The target is the cytotoxic translational repressor of a toxin-antitoxin stability system from Pseudonocardiales.

Target sequence: MAYRIVTDPRVLDQIRKLPDDVLDDFVEVYDFLELVPWSAPPYNIAKPDGPMRQLDFAEGRGCVTYLVLDDQDRVDVLDVTWLG

Starting minibinder sequence: NFLSKNSPEYKKKRDEFRKKARKFIKLYFRGKLSEKVKKEIDEFLQEALNVARRLGDPKMIKEIKEIKEMAKESDEAMYEALTMVLPVFAPPQ

In silico complex, binder last:
Amino acid sequence: MAYRIVTDPRVLDQIRKLPDDVLDDFVEVYDFLELVPWSAPPYNIAKPDGPMRQLDFAEGRGCVTYLVLDDQDRVDVLDVTWLG
Amino acid sequence: NFLSKNSPEYKKKRDEFRKKARKFIKLYFRGKLSEKVKKEIDEFLQEALNVARRLGDPKMIKEIKEIKEMAKESDEAMYEALTMVLPVFAPPQ
């Protein structure tokens, strides 16, 4: 079963601020989070198996930080950062 | 008529549904959920339900019915409903 994506209202505001062409790249991230969320690098390199992951998008100009909750088949999107 | 999850017809419909869900999600983030677009989303969710019925998959049918009811509650609930369509129509891993 694939993962359900839950997005904090503060993160929705972060996504709304993405440029239009970047939003196209970001929406493809939903497939990654839904199907293979463990494939991204760990947020904390000292905890490589930790459930907090960080995935780059738009050729490294953006980054999504999320938490994988395997017991609930859920991914919580915690932060979307656009670096420009 | 009945439909198999292994058929080319279903795989095409699955991929189309996922593309449409992503399109509508982008419209949500751009503040473009007009009444016309909301009608298109409702028609899209009904089409997804019809496909689930042709598959004879009671779990999918129940999930899509719940998604359709959630989508009526607000624009944010409609966004959440659209994100829930993706795992319902997940491709095999």

All structures and changes in binding described here are computed predictions, not measurements.

## Mutant 1: F29Y

Binder F29, on helix 1, rests against target L12, I15 and L23. What happens when F29Y adds a hydroxyl to its ring?

Result: The substitution is predicted to be very harmful, and the starting design remains the incumbent, the best so far. No reliable bound structure emerges, but this hydrophobic patch probably cannot accommodate a polar group.

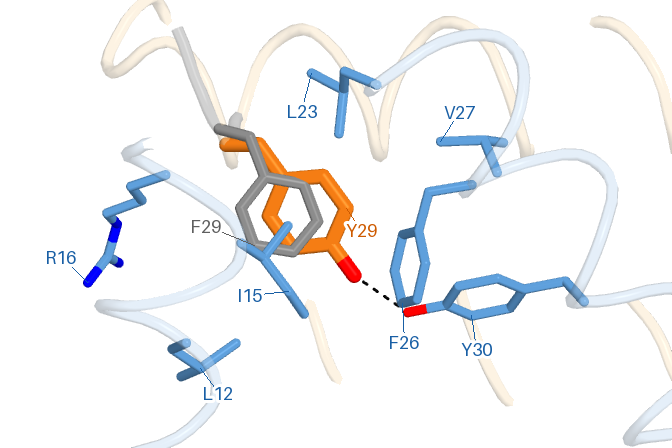
F29Y near target L12, I15 and L23, with the old side chain gray, the new one orange and target residues blue. These views use one predicted model apiece and draw its polar contacts as dashes; the text goes by what most predictions agree on, which may be fewer bonds.

## Mutant 2: R22W

Binder R22, on helix 1, forms a salt bridge with target D31. How does the aromatic substitution R22W fare?

Result: It is predicted to be harmful and is dropped. W22 lies against target V27 and Y30, which apparently does not repay the lost salt bridge. Other binder contacts shift: the hydrogen bond to target R16 passes from Y28 to the backbone of F29, while K26 and E76 lose their packing against target D24 and L12, respectively.

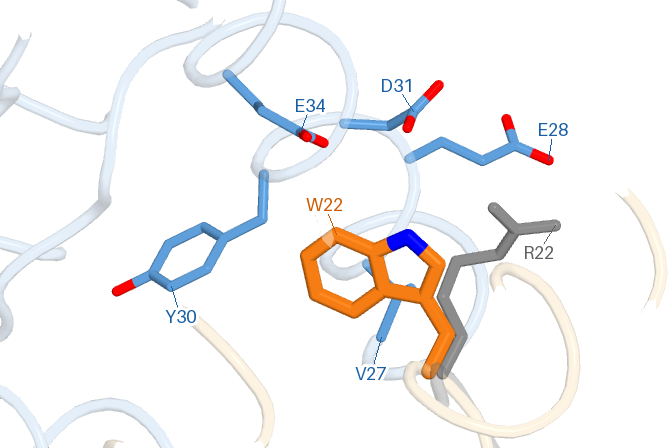
R22W beside target V27, Y30 and D31.

## Mutant 3: K26R

On helix 1, binder K26 lies along target L23, D24 and V27, forming a salt bridge with D24. Does K26R make a difference?

Result: The swap is predicted to be harmless, with no gain, so K26 stays. Arginine loses target L23 but keeps V27 and the D24 bridge, suggesting that either long, positive side chain serves here.

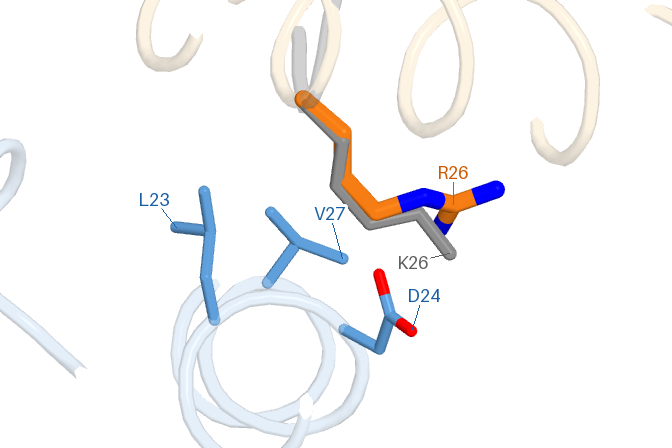
K26R with target L23, D24 and V27.

## Mutant 4: M84K

Binder M84, on helix 4, leans on target R4. What does M84K do?

Result: This mutant is predicted to be harmful and is set aside. Lysine puts a positive charge close to that of target R4, so repulsion is the likely cost.

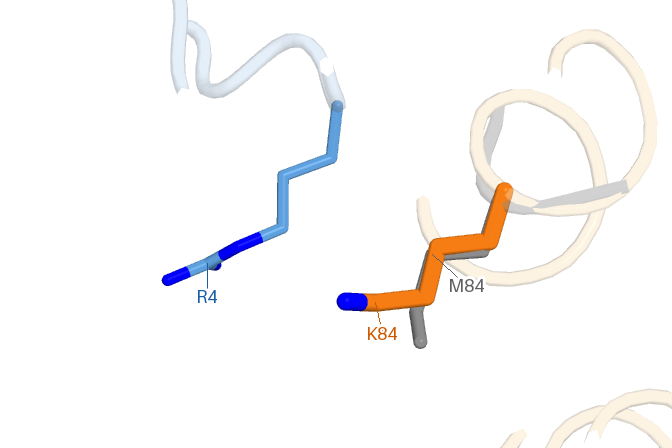
M84K next to target R4.

## Mutant 5: Y79R

Binder Y79, on helix 4, hydrogen-bonds to target T7 and Y30 and sits against T7 and L12. What follows from Y79R?

Result: Arginine is predicted to be very harmful, and Y79 stays. The binder can no longer be placed with confidence. A flexible, charged chain presumably cannot reproduce the ring's packing or the position of its hydroxyl.

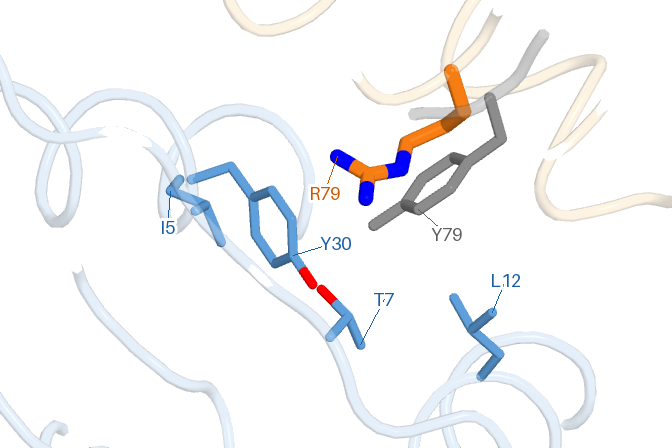
Y79R among target I5, T7, L12 and Y30.

## Mutant 6: Y79W

Y79W offers a larger ring where binder Y79 meets target T7, L12 and Y30. How does it compare?

Result: Tryptophan is also predicted to be very harmful and is rejected. There is no dependable complex to inspect, though the indole may be too bulky, and it lacks tyrosine's hydroxyl.

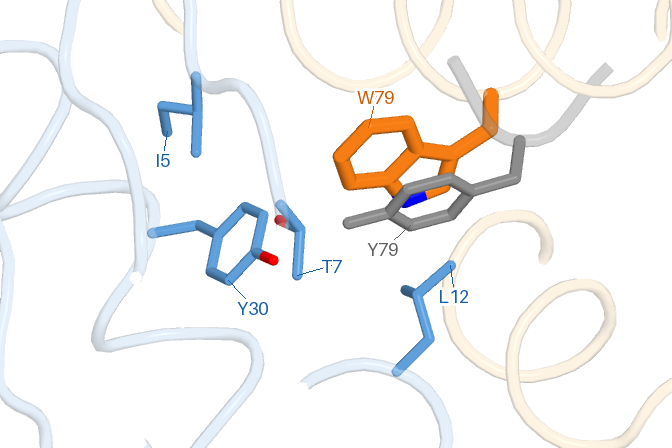
Y79W among target I5, T7, L12 and Y30.

## Mutant 7: T83K and M84Q

On helix 4, binder T83 contacts target Y30, and binder M84 contacts target R4. What is the effect of T83K with M84Q?

Result: The pair is predicted to be very harmful, and neither is kept. The binding arrangement becomes uncertain. A long, charged lysine may fit poorly beside target Y30, but its effect cannot be separated from that of M84Q.

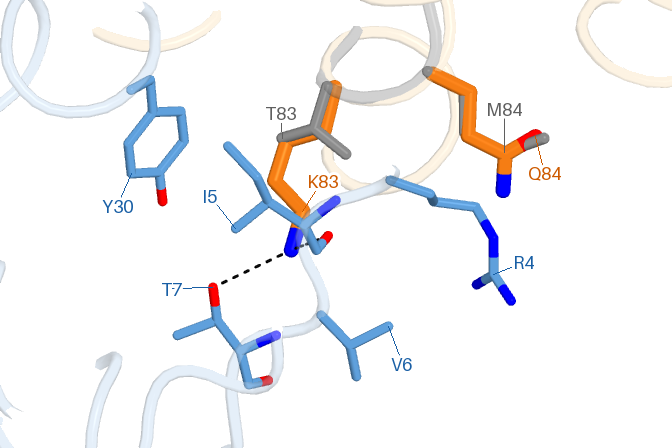
T83K and M84Q with target R4, I5 and Y30.

## Mutant 8: E76L and P87A

Also on helix 4, binder E76 sits against target L12, and binder P87 against target A2 and E34. How do E76L and P87A fare together?

Result: They are predicted to be helpful, and this mutant becomes the incumbent. L76 only grazes target L12, while the backbone of A87 hydrogen-bonds to target E34. Removing a charge beside a hydrophobic residue could help, as could freeing a helix of proline, but neither substitution can be credited alone.

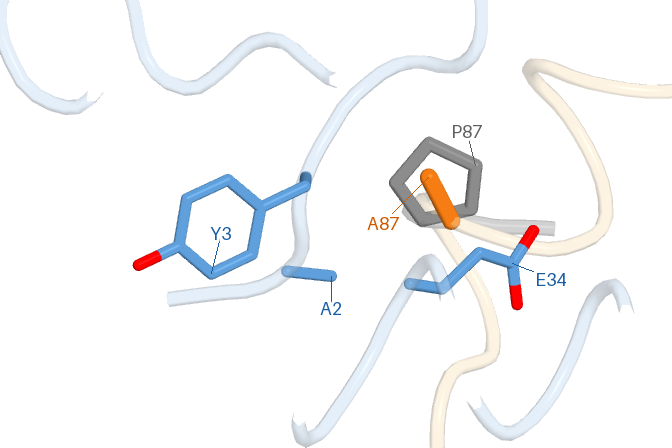
P87A near target A2, Y3 and E34.

## Mutant 9: Y79A and A87Y

Binder Y79 engages target T7, L12 and Y30, and the backbone of binder A87 bonds to target E34. What if Y79A and A87Y exchange their side chains?

Result: The exchange is predicted to be very harmful and is discarded. It yields no trustworthy bound structure. Losing Y79 is a plausible cause, given mutants 5 and 6, although bulk at position 87 may contribute.

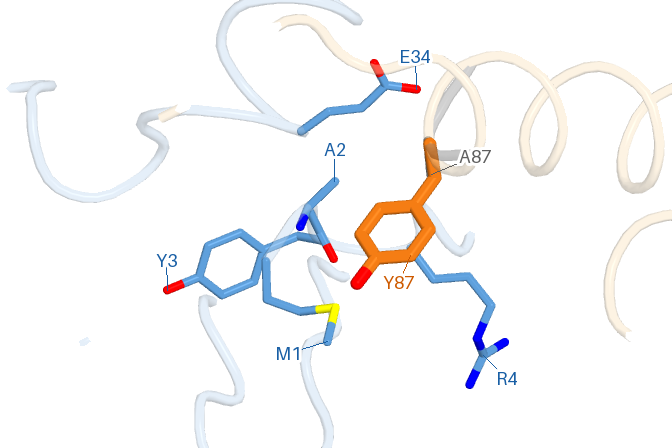
A87Y, laid onto the incumbent's pose, near target A2, Y3, R4 and E34.

## Mutant 10: Y28F

Binder Y28, on helix 1, hydrogen-bonds to target R16. What happens when Y28F removes its hydroxyl?

Result: The removal is predicted to be harmless, and the incumbent keeps Y28. F28 makes only glancing contact with target L12 and R16, so the hydrogen bond seems to contribute little.

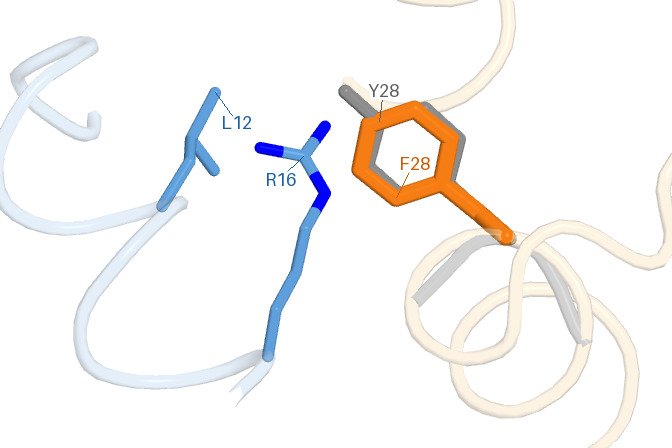
Y28F beside target L12 and R16.

## Mutant 11: Y79F

Binder Y79 hydrogen-bonds to target T7 and Y30. What happens when Y79F removes this hydroxyl?

Result: Here the change is predicted to be very harmful, so Y79 stays. The ring still meets target L12 and Y30, but both hydrogen bonds vanish, and binder L86 and Q93 lose contact with target Y30 and L35, respectively. The hydroxyl probably anchors this part of the binder, consistent with every other replacement of Y79.

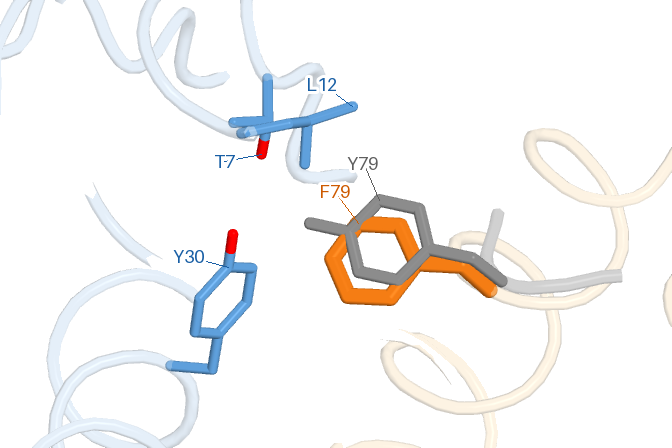
Y79F with target T7, L12 and Y30.

## Mutant 12: T83L

Binder T83 touches target Y30. How does T83L, with a larger, nonpolar side chain, compare?

Result: Leucine is predicted to be helpful and joins the incumbent. L83 reaches target I5 as well as Y30, although binder M84 loses its contact with target R4. Better hydrophobic coverage is the likely benefit, which also fits the poor showing of the mutant containing T83K.

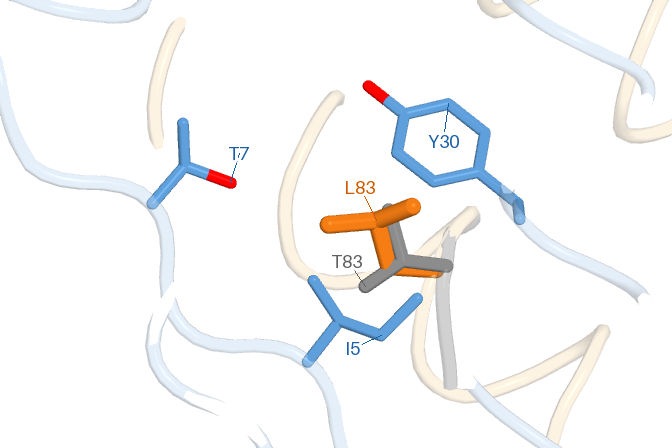
T83L with target I5, T7 and Y30.

## Mutant 13: R22K

In the current incumbent, binder R22 lies against target V27 and E28 and forms salt bridges with E28 and D31. Does R22K make a difference?

Result: The substitution is predicted to be helpful and is carried forward. K22 has the same partners and salt bridges, so the contacts do not explain the gain.

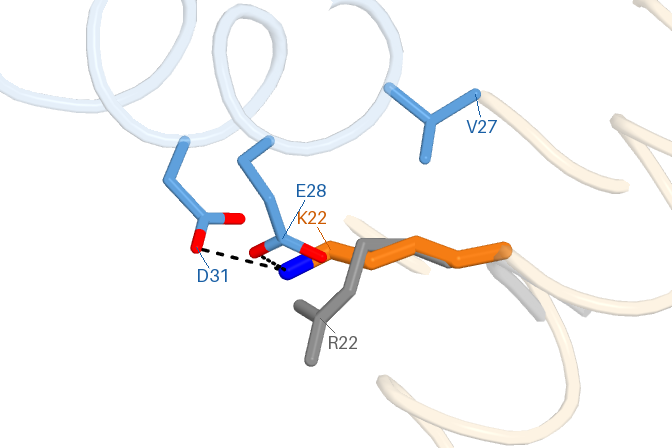
R22K facing target V27, E28 and D31.

## Mutant 14: R18M and R30S

On helix 1, binder R18 forms salt bridges with target D31 and E34. Binder R30 pairs with target D20 and hydrogen-bonds to the backbone of target R16 and L18. What do R18M and R30S do together?

Result: The combination is predicted to be very harmful, and both arginines stay. M18 merely brushes target D31, and S30 scarcely reaches target D20 and L23. The lost polar links probably explain the drop, though each substitution's share is unknown.

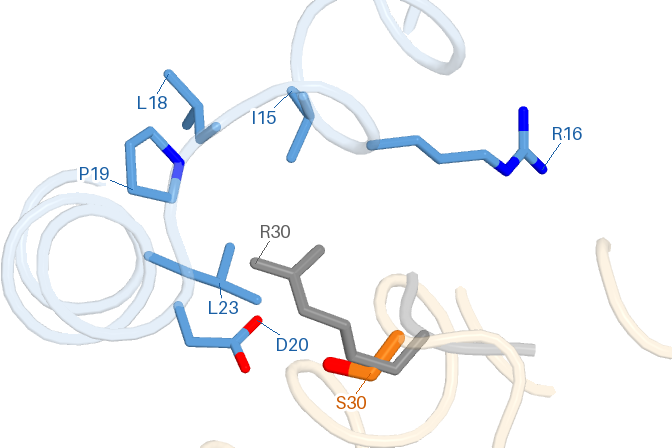
R30S near target R16, L18, D20 and L23.

## Mutant 15: K22T

Binder K22 touches target V27 and pairs with target E28 and D31. How does K22T fare?

Result: Threonine is predicted to be very harmful and is not adopted. It retains only the contact with target V27, and binder R18 loses its bridge to target E34. This acidic stretch appears to favor both reach and positive charge, and threonine offers neither.

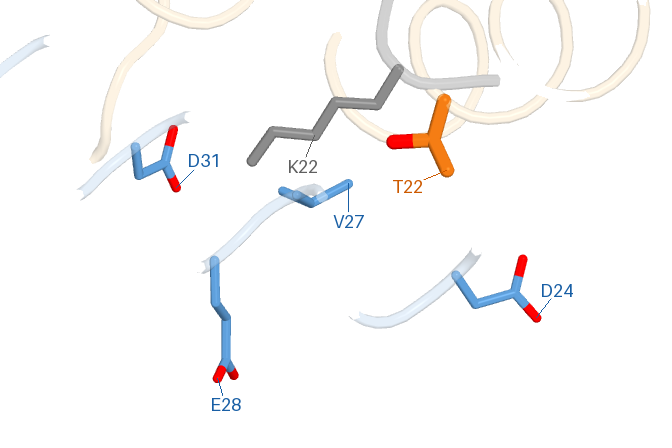
K22T facing target V27, E28 and D31.

## Mutant 16: L86G

Binder L86, on helix 4, rests on target Y30. What happens when L86G removes the side chain?

Result: Glycine is predicted to be harmless, leaving the incumbent unchanged. G86 has just a marginal contact with target E34, and binder A87 loses its backbone hydrogen bond to that residue. Both the leucine's packing and that bond seem dispensable in this design.

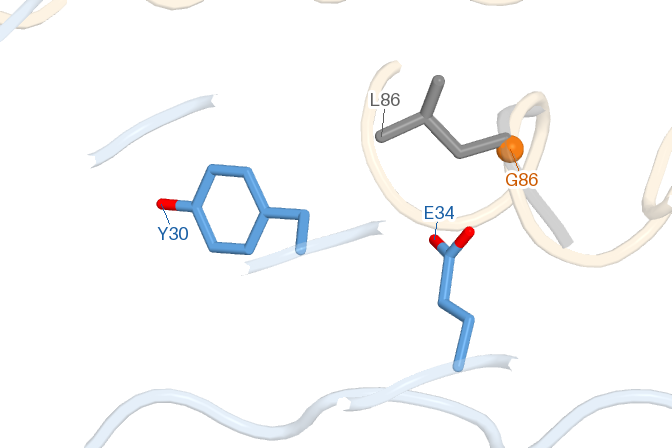
L86G beside target Y30 and E34.

## Mutant 17: F29L

Binder F29 now nestles among target L12, I15, R16 and L23. What is the effect of F29L, which is smaller but still hydrophobic?

Result: It is predicted to be very harmful, so F29 stays. Leucine reaches only target I15 and L23. Binder R30 gains packing against target D20, but binder R18 loses its bridge to target E34, and binder I25 and K26 lose packing against target Y30 and D24, respectively. Together with F29Y, this suggests that the patch needs the shape of a wholly nonpolar ring.

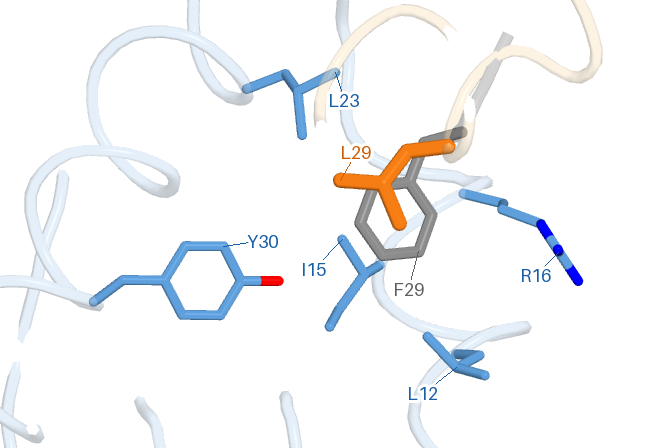
F29L among target L12, I15, R16 and L23.

## Mutant 18: K22R and V51F

Binder K22 contacts target V27, E28 and D31, whereas binder V51, on helix 2, has no consistent target partner. What comes of K22R with V51F?

Result: Together they are predicted to be very harmful, and both are dropped. R22 keeps the same contacts and F51 gains no lasting ones, so the interface offers no explanation. K22R undoes the gain of mutant 13, but the larger loss here suggests that V51F also costs something, perhaps by disturbing the binder's fold.

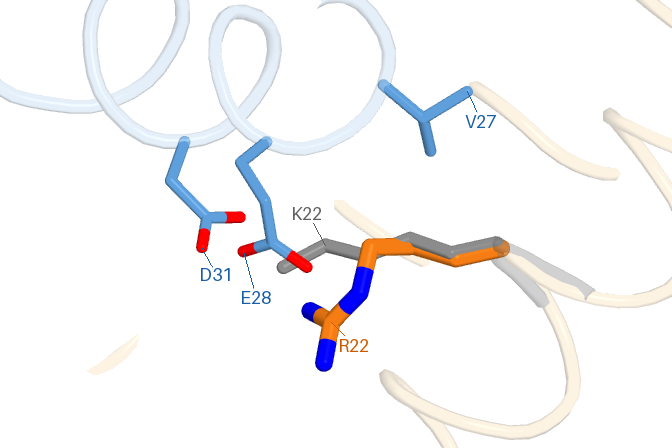
K22R with target V27, E28 and D31.

## Mutant 19: K59T

Binder K59, on helix 3, makes no persistent contact with the target. Does K59T matter?

Result: The substitution is predicted to be harmless but brings no advantage and is not kept. T59 has no regular partner either, which probably explains the indifference.

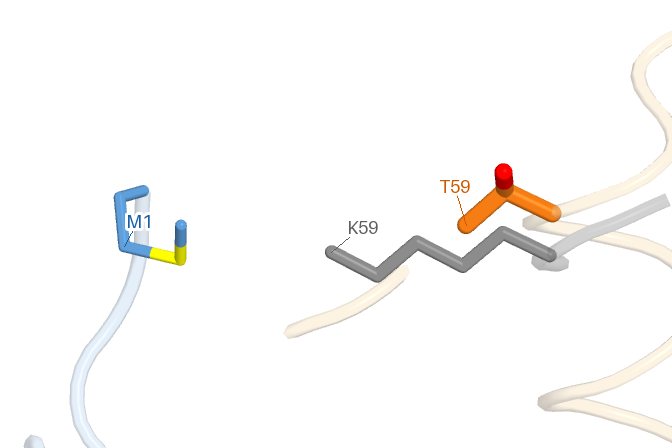
K59T shown with target M1.

## The overall best design

The best design is mutant 13, which carries R22K, E76L, T83L and P87A. It is predicted to be far better than the starting design, and its interface is modelled with confidence.

Final sequence: NFLSKNSPEYKKKRDEFRKKAKKFIKLYFRGKLSEKVKKEIDEFLQEALNVARRLGDPKMIKEIKEIKEMAKESDLAMYEALLMVLAVFAPPQ

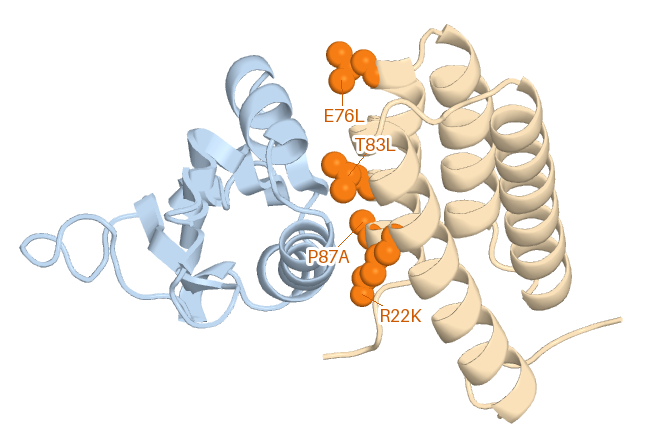
The whole final complex, with the target pale blue, the binder pale orange and side chains that differ from the start as orange spheres.

## What this target wants from a binder

The predictions favor two specific aromatic anchors on the binder. Phenylalanine at 29 fills the patch formed by target L12, I15, R16 and L23, and tyrosine at 79 hydrogen-bonds to target T7 and Y30. Even conservative replacements at either position are predicted to be very harmful.

Along binder helix 1, they favor long, positive side chains facing the target's acids: R18 for target D31 and E34, lysine in preference to arginine at 22 for target E28 and D31, either of these at 26 for target D24, and R30 for target D20. The evidence for binder R18 and R30 comes from replacing both at once.

On binder helix 4, they favor leucine at 83, against target I5 and Y30, and the pair L76 and A87. The binder's Y28 hydroxyl, L86 side chain and K59 charge appear to matter little.

The predictions argue against altering either anchor, removing the helix 1 salt bridges or placing a positive charge at binder position 84, beside target R4. Lysine at binder position 83 and bulky rings at 51 or 87 also deserve caution, although each appears only alongside another substitution.